# Fitting a nanobody to a strand edge and its neighboring helices

How can one binder satisfy an exposed backbone, cover a greasy patch and accommodate the charges around both? That is the problem posed by this site on a PqqD family protein from Bacillota, where a strand lies beside helices bearing leucines, a tyrosine and several charged side chains.

The target sequence: MKYKLSSNLNISKTDDGGSIVLNSNDGQYYHLDQLTTNFLNLLIEGVSFEEFCKNISISYSVKLSQVMEDYKEILEKLQKLQILEVDK

The starting nanobody (VHH): QVQLQESGGGLVQAGGSLRLSCAVSGSSVSDLNVGWYRQAPGKQREFVASITTDGSTRYRDSVKGRFTISRDNAKNTVYLQMNSLKPEDTAVYYCNAHPAPTGFSDVSPLYWGQGTQVTVSS

The predicted pose of the binder on its target:
């Protein structure tokens, strides 16, 4: 499954490694923390959801199943907010 | 609904001081990460300073040592004390805020105030 950024976004990095996202489709501003920003960027670069979750599980010593559950919720939220789309 | 209102801007001579306030309503400021940004005419909005719920602060390099961000939970307000002001500090100053993360990773709404003008004359 490949992902791309939705159109009409303005993204700025914050000093803590996160991001400020303006979505002109709904006119809303969002803050993404550092881990969510990294998730977004890696998915767009072609890293799979499963590979990302494995890396997080190892890096933070958290069960893979818990990481996958948490990031599945984040992935769904990013799509609902029209920040991320499935690339055909 | 969180609302932010900046105040305390004005005209000041170089070397002078101002204190900006970001009054928060609709939430306790103790639950928010709060930042100050500024925008000069024709430029992009840029980071100035931030304070997290645990009290940690960060500053843009060009203001470090001159500006101090602080929080008063009793008044539900964040302050930006600006000392040794320079003409290049002239901008509209905005505060913003977002809820602190409640989980492993987060996407949260980001709220902005309407801004307060700071003008530093030489």
């Amino acid at each position: 499954m490949k992902y791309k950024l939705s159109s009409n976004l303005n993204i700025s990095k914050t000093d803590d490694g996160g991001s400020i996202v303006l979505n002109s489709n709904d006119g809303q501003y969002y803050h993404l923390d550092q881990l969510t920003t990294n998730f977004l960027n890696l998915l767009i670069e072609g890293v799979s959801f499963e590979e990302f979750c494995k890396n997080i599980s190892i890096s933070y010593s958290v069960k893979l199943s818990q990481v996958m559950e948490d990031y599945k919720e984040i992935l769904e939220k990013l799509q609902k907010l029209q920040i991320l789309e499935v690339d055909k | 609904q969180v609302q932010l209102q900046e105040s305390g801007g004005g005209l000041v001579q170089a070397g002078g001081s101002l204190r900006l306030s970001c009054a928060v309503s609709g939430s306790s400021v103790s639950d928010l990460n709060v930042g100050w940004y500024r925008q000069a005419p024709g430029k992009q909005r840029e980071f100035v300073a931030s304070i997290t719920t645990d009290g940690s602060t960060r500053y843009r390099d060009s203001v470090k040592g001159r500006f101090t961000i602080s929080r008063d939970n009793a008044k539900n307000t964040v302050y930006l004390q600006m000392n040794s002001l320079k003409p290049e500090d002239t901008a509209v100053y905005y505060c913003n805020a977002h809820p602190a993360p409640t989980g492993f990773s987060d996407v949260s709404p980001l709220y902005w105030g309407q801004g307060t003008q700071v003008t530093v004359s030489s």

Every structure and outcome here is a prediction, and none rests on a binding measurement. Each design makes one or two swaps in the parent, the best nanobody so far. Residues are numbered sequentially along each chain, without an antibody numbering scheme.

## 1. What do H98Y and S105A do together?

The pair is favored by the calculation and gives us a new parent. Both swaps lie in CDR3, the nanobody's third binding loop. Y98 rests against target H31 as the histidine did, but offers a larger ring. S105 hydrogen-bonded to target D33 and T36 and touched Y71, whereas alanine only grazes that area. The binder also loses R58's salt bridge to target D15 and F104's contact with target I56, so the contacts do not readily explain the gain.

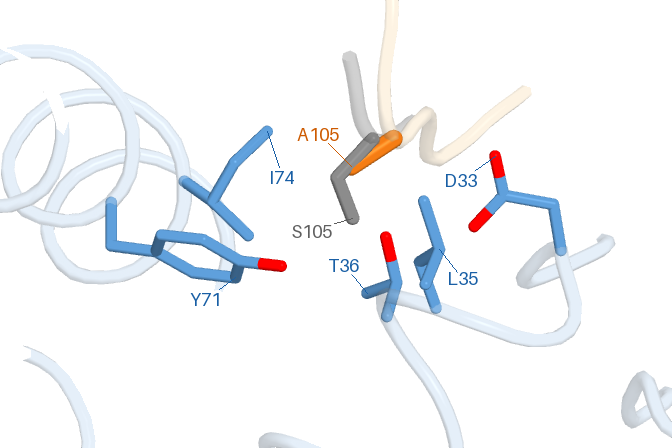
S105A near target D33, L35, T36, Y71 and I74, with the old side chain gray, the new one orange and target residues blue. Throughout, dashed lines are the polar contacts of just the one model drawn; the description keeps to bonds found in a majority of the models.

## 2. How does L110D fare?

It is strongly disfavored, and no reliable binding arrangement emerges. In the parent, this CDR3 leucine nestles among target I20, Y29, Y30 and H31, pairing its backbone with that of Y29. Aspartate probably pays heavily to shed water there while covering less of the nonpolar surface.

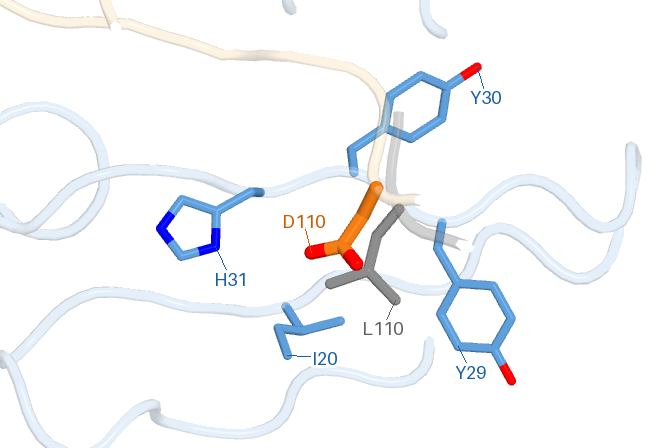
L110D with target I20, Y29, Y30 and H31.

## 3. What happens with Y98S?

The calculation strongly disfavors it and cannot place the nanobody with confidence. The parent's tyrosine lies against target H31, as the original histidine did. Serine is probably too short to supply the contact that either ring provides.

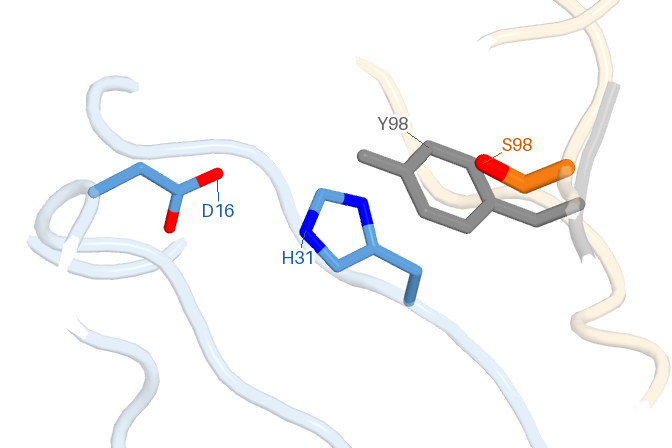
Y98S beside target D16 and H31.

## 4. Does A105S make a difference?

The calculation has essentially no preference, so the parent keeps alanine. Serine replaces a glancing contact with hydrogen bonds to target T36, but these may only repay the cost of leaving water. Since this design differs from the start by H98Y alone, it also points to the tyrosine as the source of the first gain.

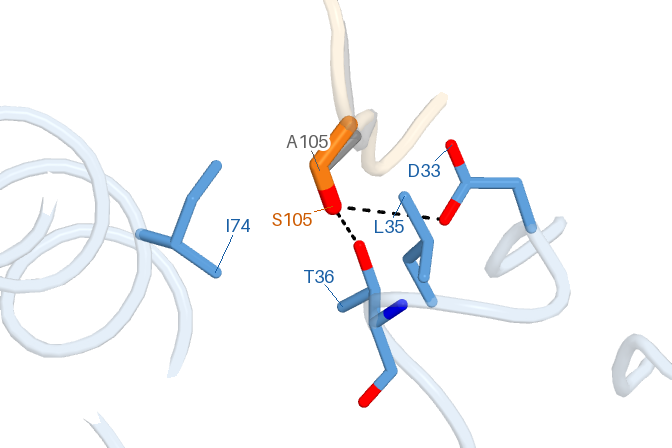
A105S near target D33, L35, T36 and I74.

## 5. Where do Y98H and S108A take us?

This combination is disfavored. H98 still touches target H31, and A108 in CDR3 keeps serine's backbone hydrogen bond to that same residue. Contacts even appear elsewhere, with target D15 and L35. Giving up tyrosine is a plausible cause in light of designs 1 and 4, although we cannot separate out the alanine's share.

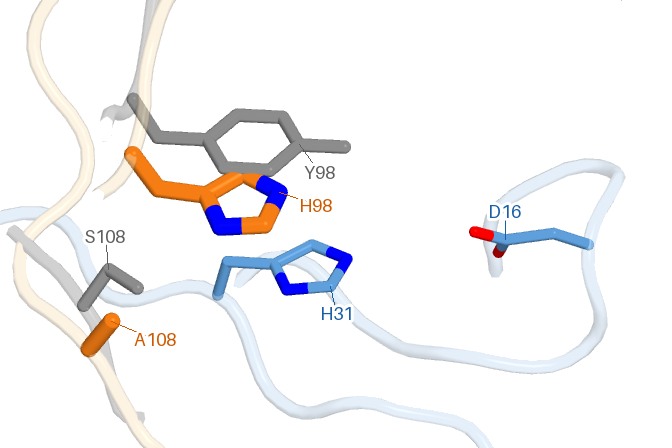
Y98H and S108A with target D16 and H31.

## 6. What about A105R with V107D?

Together they are strongly disfavored, leaving no dependable model of the complex. In the parent, A105 only brushes the surface, but V107 in CDR3 sits against target Y30, L32, L78 and L81. A carboxylate in that hydrophobic pocket is a likely problem, and the bulky arginine may add another.

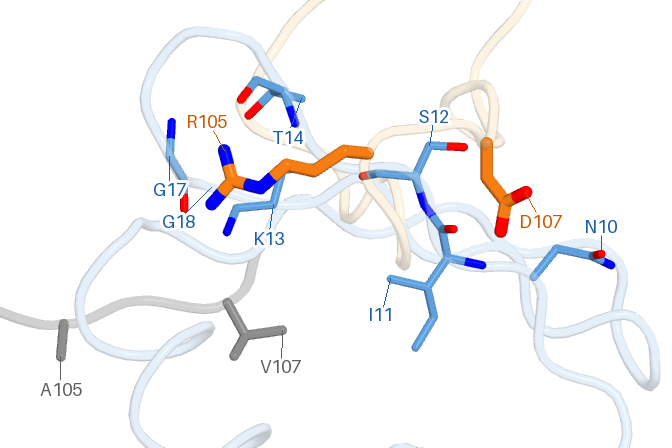
A105R and V107D, laid onto the parent's pose, with target N10, I11, S12, K13, T14, G17 and G18.

## 7. How are Y98R and D106L received?

The calculation strongly disfavors them, and the binding geometry becomes uncertain. Arginine removes the ring that lay on target H31. Leucine removes the charge with which CDR3's D106 paired with target K77, at a spot where the binder's backbone bonds to target D33 and T36. Either swap could be responsible.

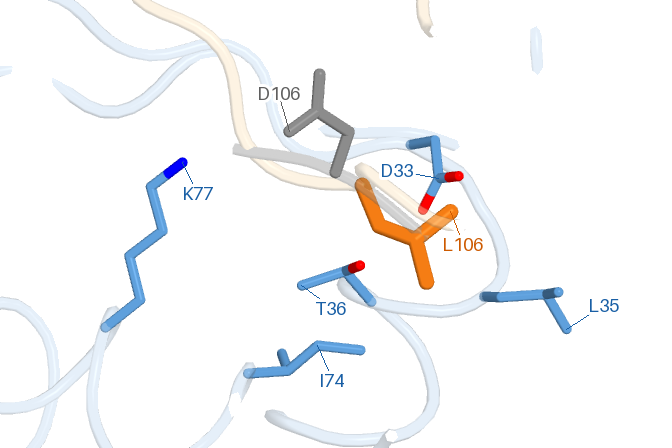
D106L among target D33, L35, T36, I74 and K77.

## 8. What follows from F104S and L110F?

This design is strongly disfavored and has no trustworthy placement on the target. The parent's F104, in CDR3, leans on target D70 and Y71, covering surface that serine could hardly reach. Phenylalanine at 110 stays hydrophobic but may fit poorly in leucine's place by target I20 and Y29. The two effects remain entangled.

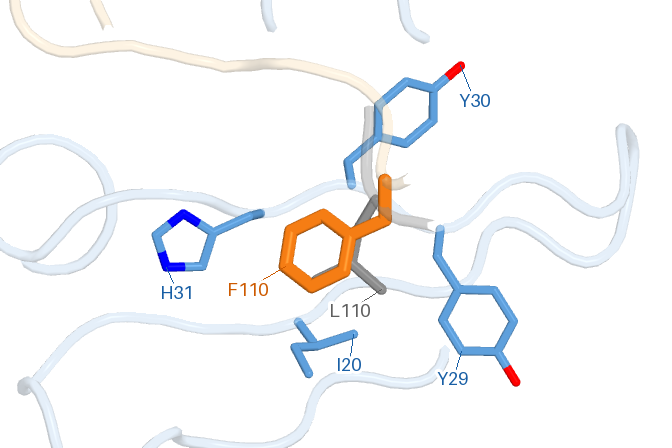
L110F beside target I20, Y29, Y30 and H31.

## 9. What should we expect of D106S and S108Q?

The calculation favors them, and both pass into the new parent. The backbone hydrogen bonds persist, from binder 106 to target D33 and T36 and from binder 108 to target H31. The salt bridge to target K77 disappears, while binder R58 regains its bridge to target D15. The charge at 106 is therefore dispensable in this setting, though the contacts do not tell us which swap helps.

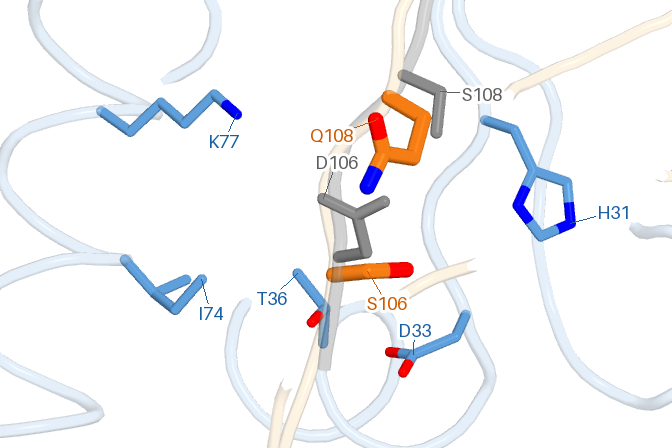
D106S and S108Q with target H31, D33, T36, I74 and K77.

## 10. How do R58W and S106H compare with the parent?

They are disfavored by a wide margin. R58, in CDR2, held target D15 through a salt bridge, a hydrogen bond to its backbone and close packing; tryptophan finds no lasting partner. H106 keeps the backbone pairing with target D33 and adds side-chain contact there, but loses the bond to target T36. Releasing D15 is a reasonable suspect, although histidine may contribute.

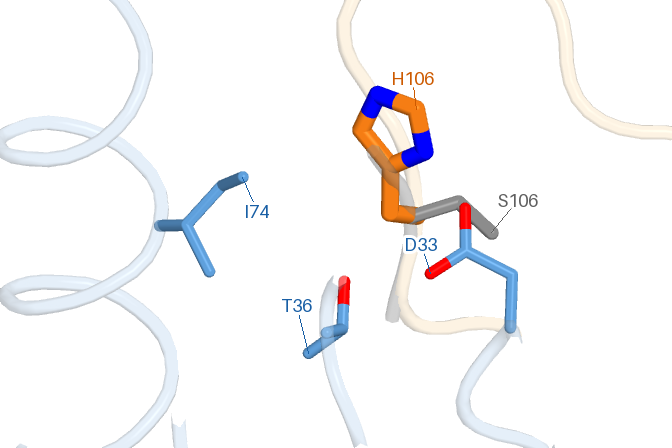
S106H near target D33, T36 and I74.

## 11. What does Q108G change?

Glycine is disfavored by the calculation. The backbone hydrogen bond to target H31 survives, but the binder's neighboring V107 loses contact with target Y30. Glycine allows a backbone many more conformations, so it may loosen a stretch that needs to lie extended along the target strand.

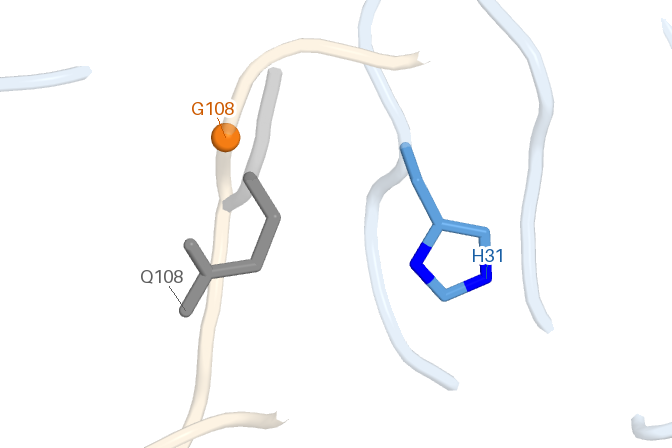
Q108G beside target H31.

## 12. How does the site respond to L110Y?

The swap is strongly disfavored, with no convincing complex predicted. Leucine fitted among target I20, Y29, Y30 and H31, where a longer, flat ring with a hydroxyl may lack room. Taken with L110D, this suggests that both shape and nonpolar character matter.

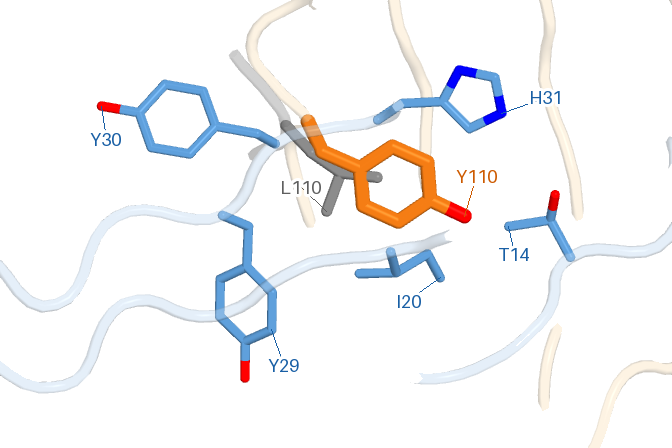
L110Y with target T14, I20, Y29, Y30 and H31.

## 13. What comes of G103R?

It is favored by the calculation and becomes the parent. Glycine at this CDR3 position had no persistent contact, whereas arginine reaches target E73, on a helix, and forms a salt bridge. Binder A105 also gains a backbone hydrogen bond to target D33. The benefit plausibly comes from adding a charge pair while leaving the hydrophobic anchors in place.

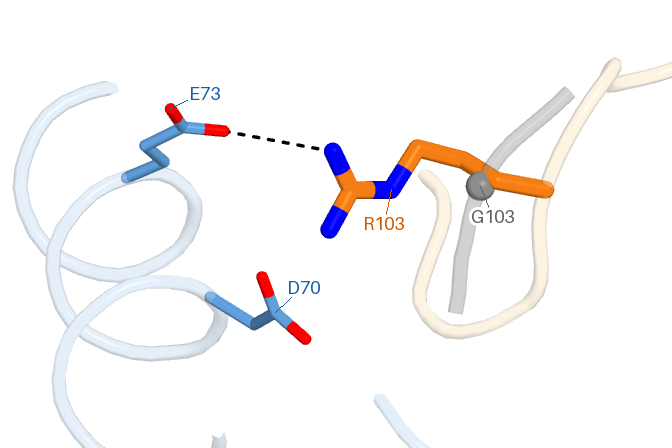
G103R near target D70 and E73.

## 14. What is the effect of R103F with P109T?

The calculation strongly disfavors this pair. Phenylalanine gives up the bridge to target E73 and gains no stable contact in return. Threonine at 109, also in CDR3, skims target Y29 and Y30 just as proline did. The lost charge pair probably matters, and losing proline's rigidity may too.

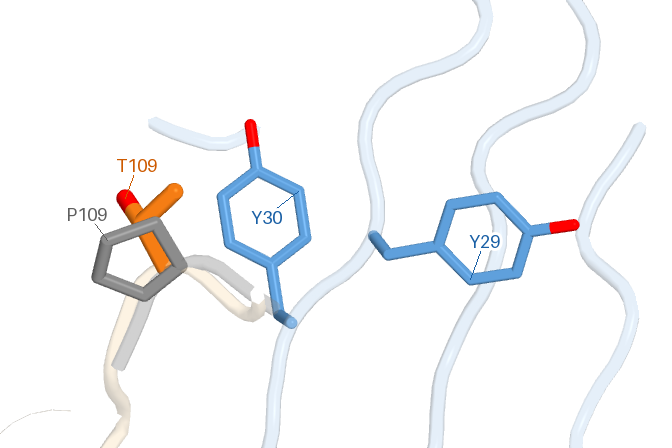
P109T beside target Y29 and Y30.

## 15. Which way do R103H and P109D go?

They are disfavored, though less severely than the previous pair. Histidine, shorter than arginine and mostly neutral, does not maintain the bridge to target E73. Aspartate, like proline, makes only light contact around target Y29 and Y30. Again both positions change, so we cannot apportion the cost.

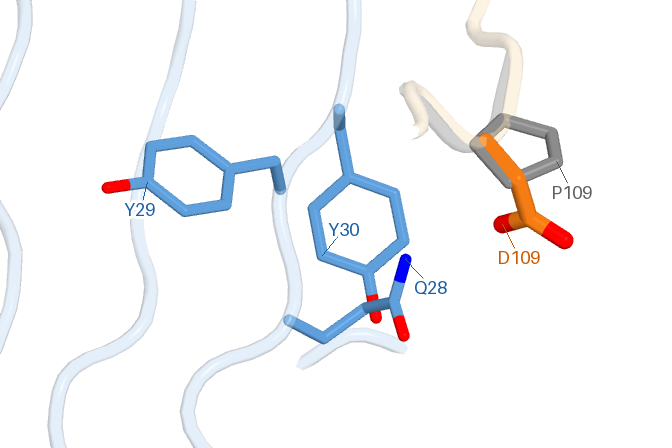
P109D with target Q28, Y29 and Y30.

## 16. Does A105G matter?

Yes, the calculation disfavors it. Glycine retains the backbone hydrogen bond to target D33 but loses alanine's contact with target Y71. Serine did about as well as alanine in an earlier parent, so a small side chain seems useful here, whether for packing or for restraining the loop.

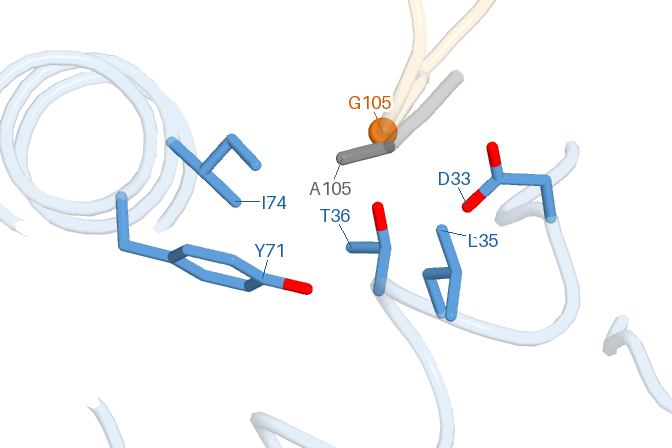
A105G among target D33, L35, T36, Y71 and I74.

## 17. How does V107L turn out?

Despite adding just one carbon, it is strongly disfavored. Leucine still touches target Y30 and L32 and reaches L78 and L81, but loses valine's packing and backbone hydrogen bond with target K77. Binder A105 also loses its bond to target D33, even as binder F104 gains contacts. The longer side chain may push the loop out of position.

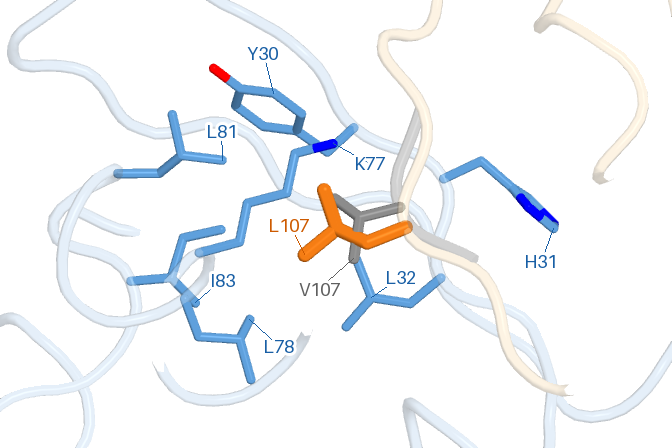
V107L with target Y30, H31, L32, K77, L78, L81 and I83.

## 18. What do P109V and L110F bring?

The calculation strongly disfavors them and settles on no credible arrangement. The parent's proline lightly touches target Y29 and Y30, while its leucine packs against them and against target I20 and H31. Neither swap is tested alone, but the result agrees with the other aromatic replacements at 110.

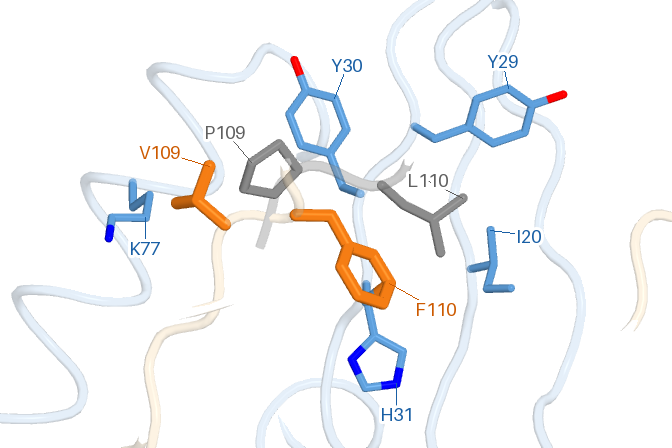
P109V and L110F near target I20, Y29, Y30, H31 and K77.

## What does this target want from a binder?

The best overall is design 13, which carries H98Y, G103R, S105A, D106S and S108Q. It is strongly favored over the start, and its interface is predicted with confidence.

Its sequence: QVQLQESGGGLVQAGGSLRLSCAVSGSSVSDLNVGWYRQAPGKQREFVASITTDGSTRYRDSVKGRFTISRDNAKNTVYLQMNSLKPEDTAVYYCNAYPAPTRFASVQPLYWGQGTQVTVSS

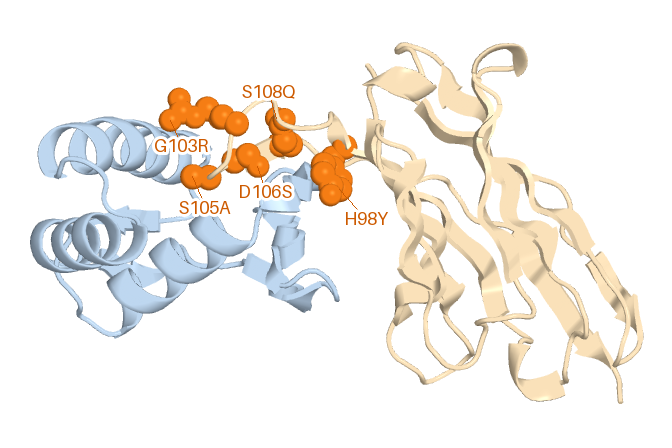
The whole final complex, with the target pale blue, the binder pale orange and side chains that differ from the start as orange spheres.

The predictions favor a CDR3 that lays its backbone along the target, pairing binder positions 106, 108 and 110 with target D33, H31 and Y29. Two aliphatic side chains of particular sizes anchor this stretch: valine at 107 and leucine at 110. Around them, the preferred binder has tyrosine at 98 against target H31, a small side chain at 105, and serine at 106 together with glutamine at 108.

Binder R103 meets target E73 and binder R58 meets target D15, although only the former's benefit is isolated. Binder F104 and P109 are prudent to keep, but neither is tested alone. The framework's Y37, F47 and W112 add packing against target I20, D15 and Y29, respectively.

The predictions argue against acidic or larger residues at either anchor, serine at 98, glycine at 105 or 108, and designs that give up either arginine.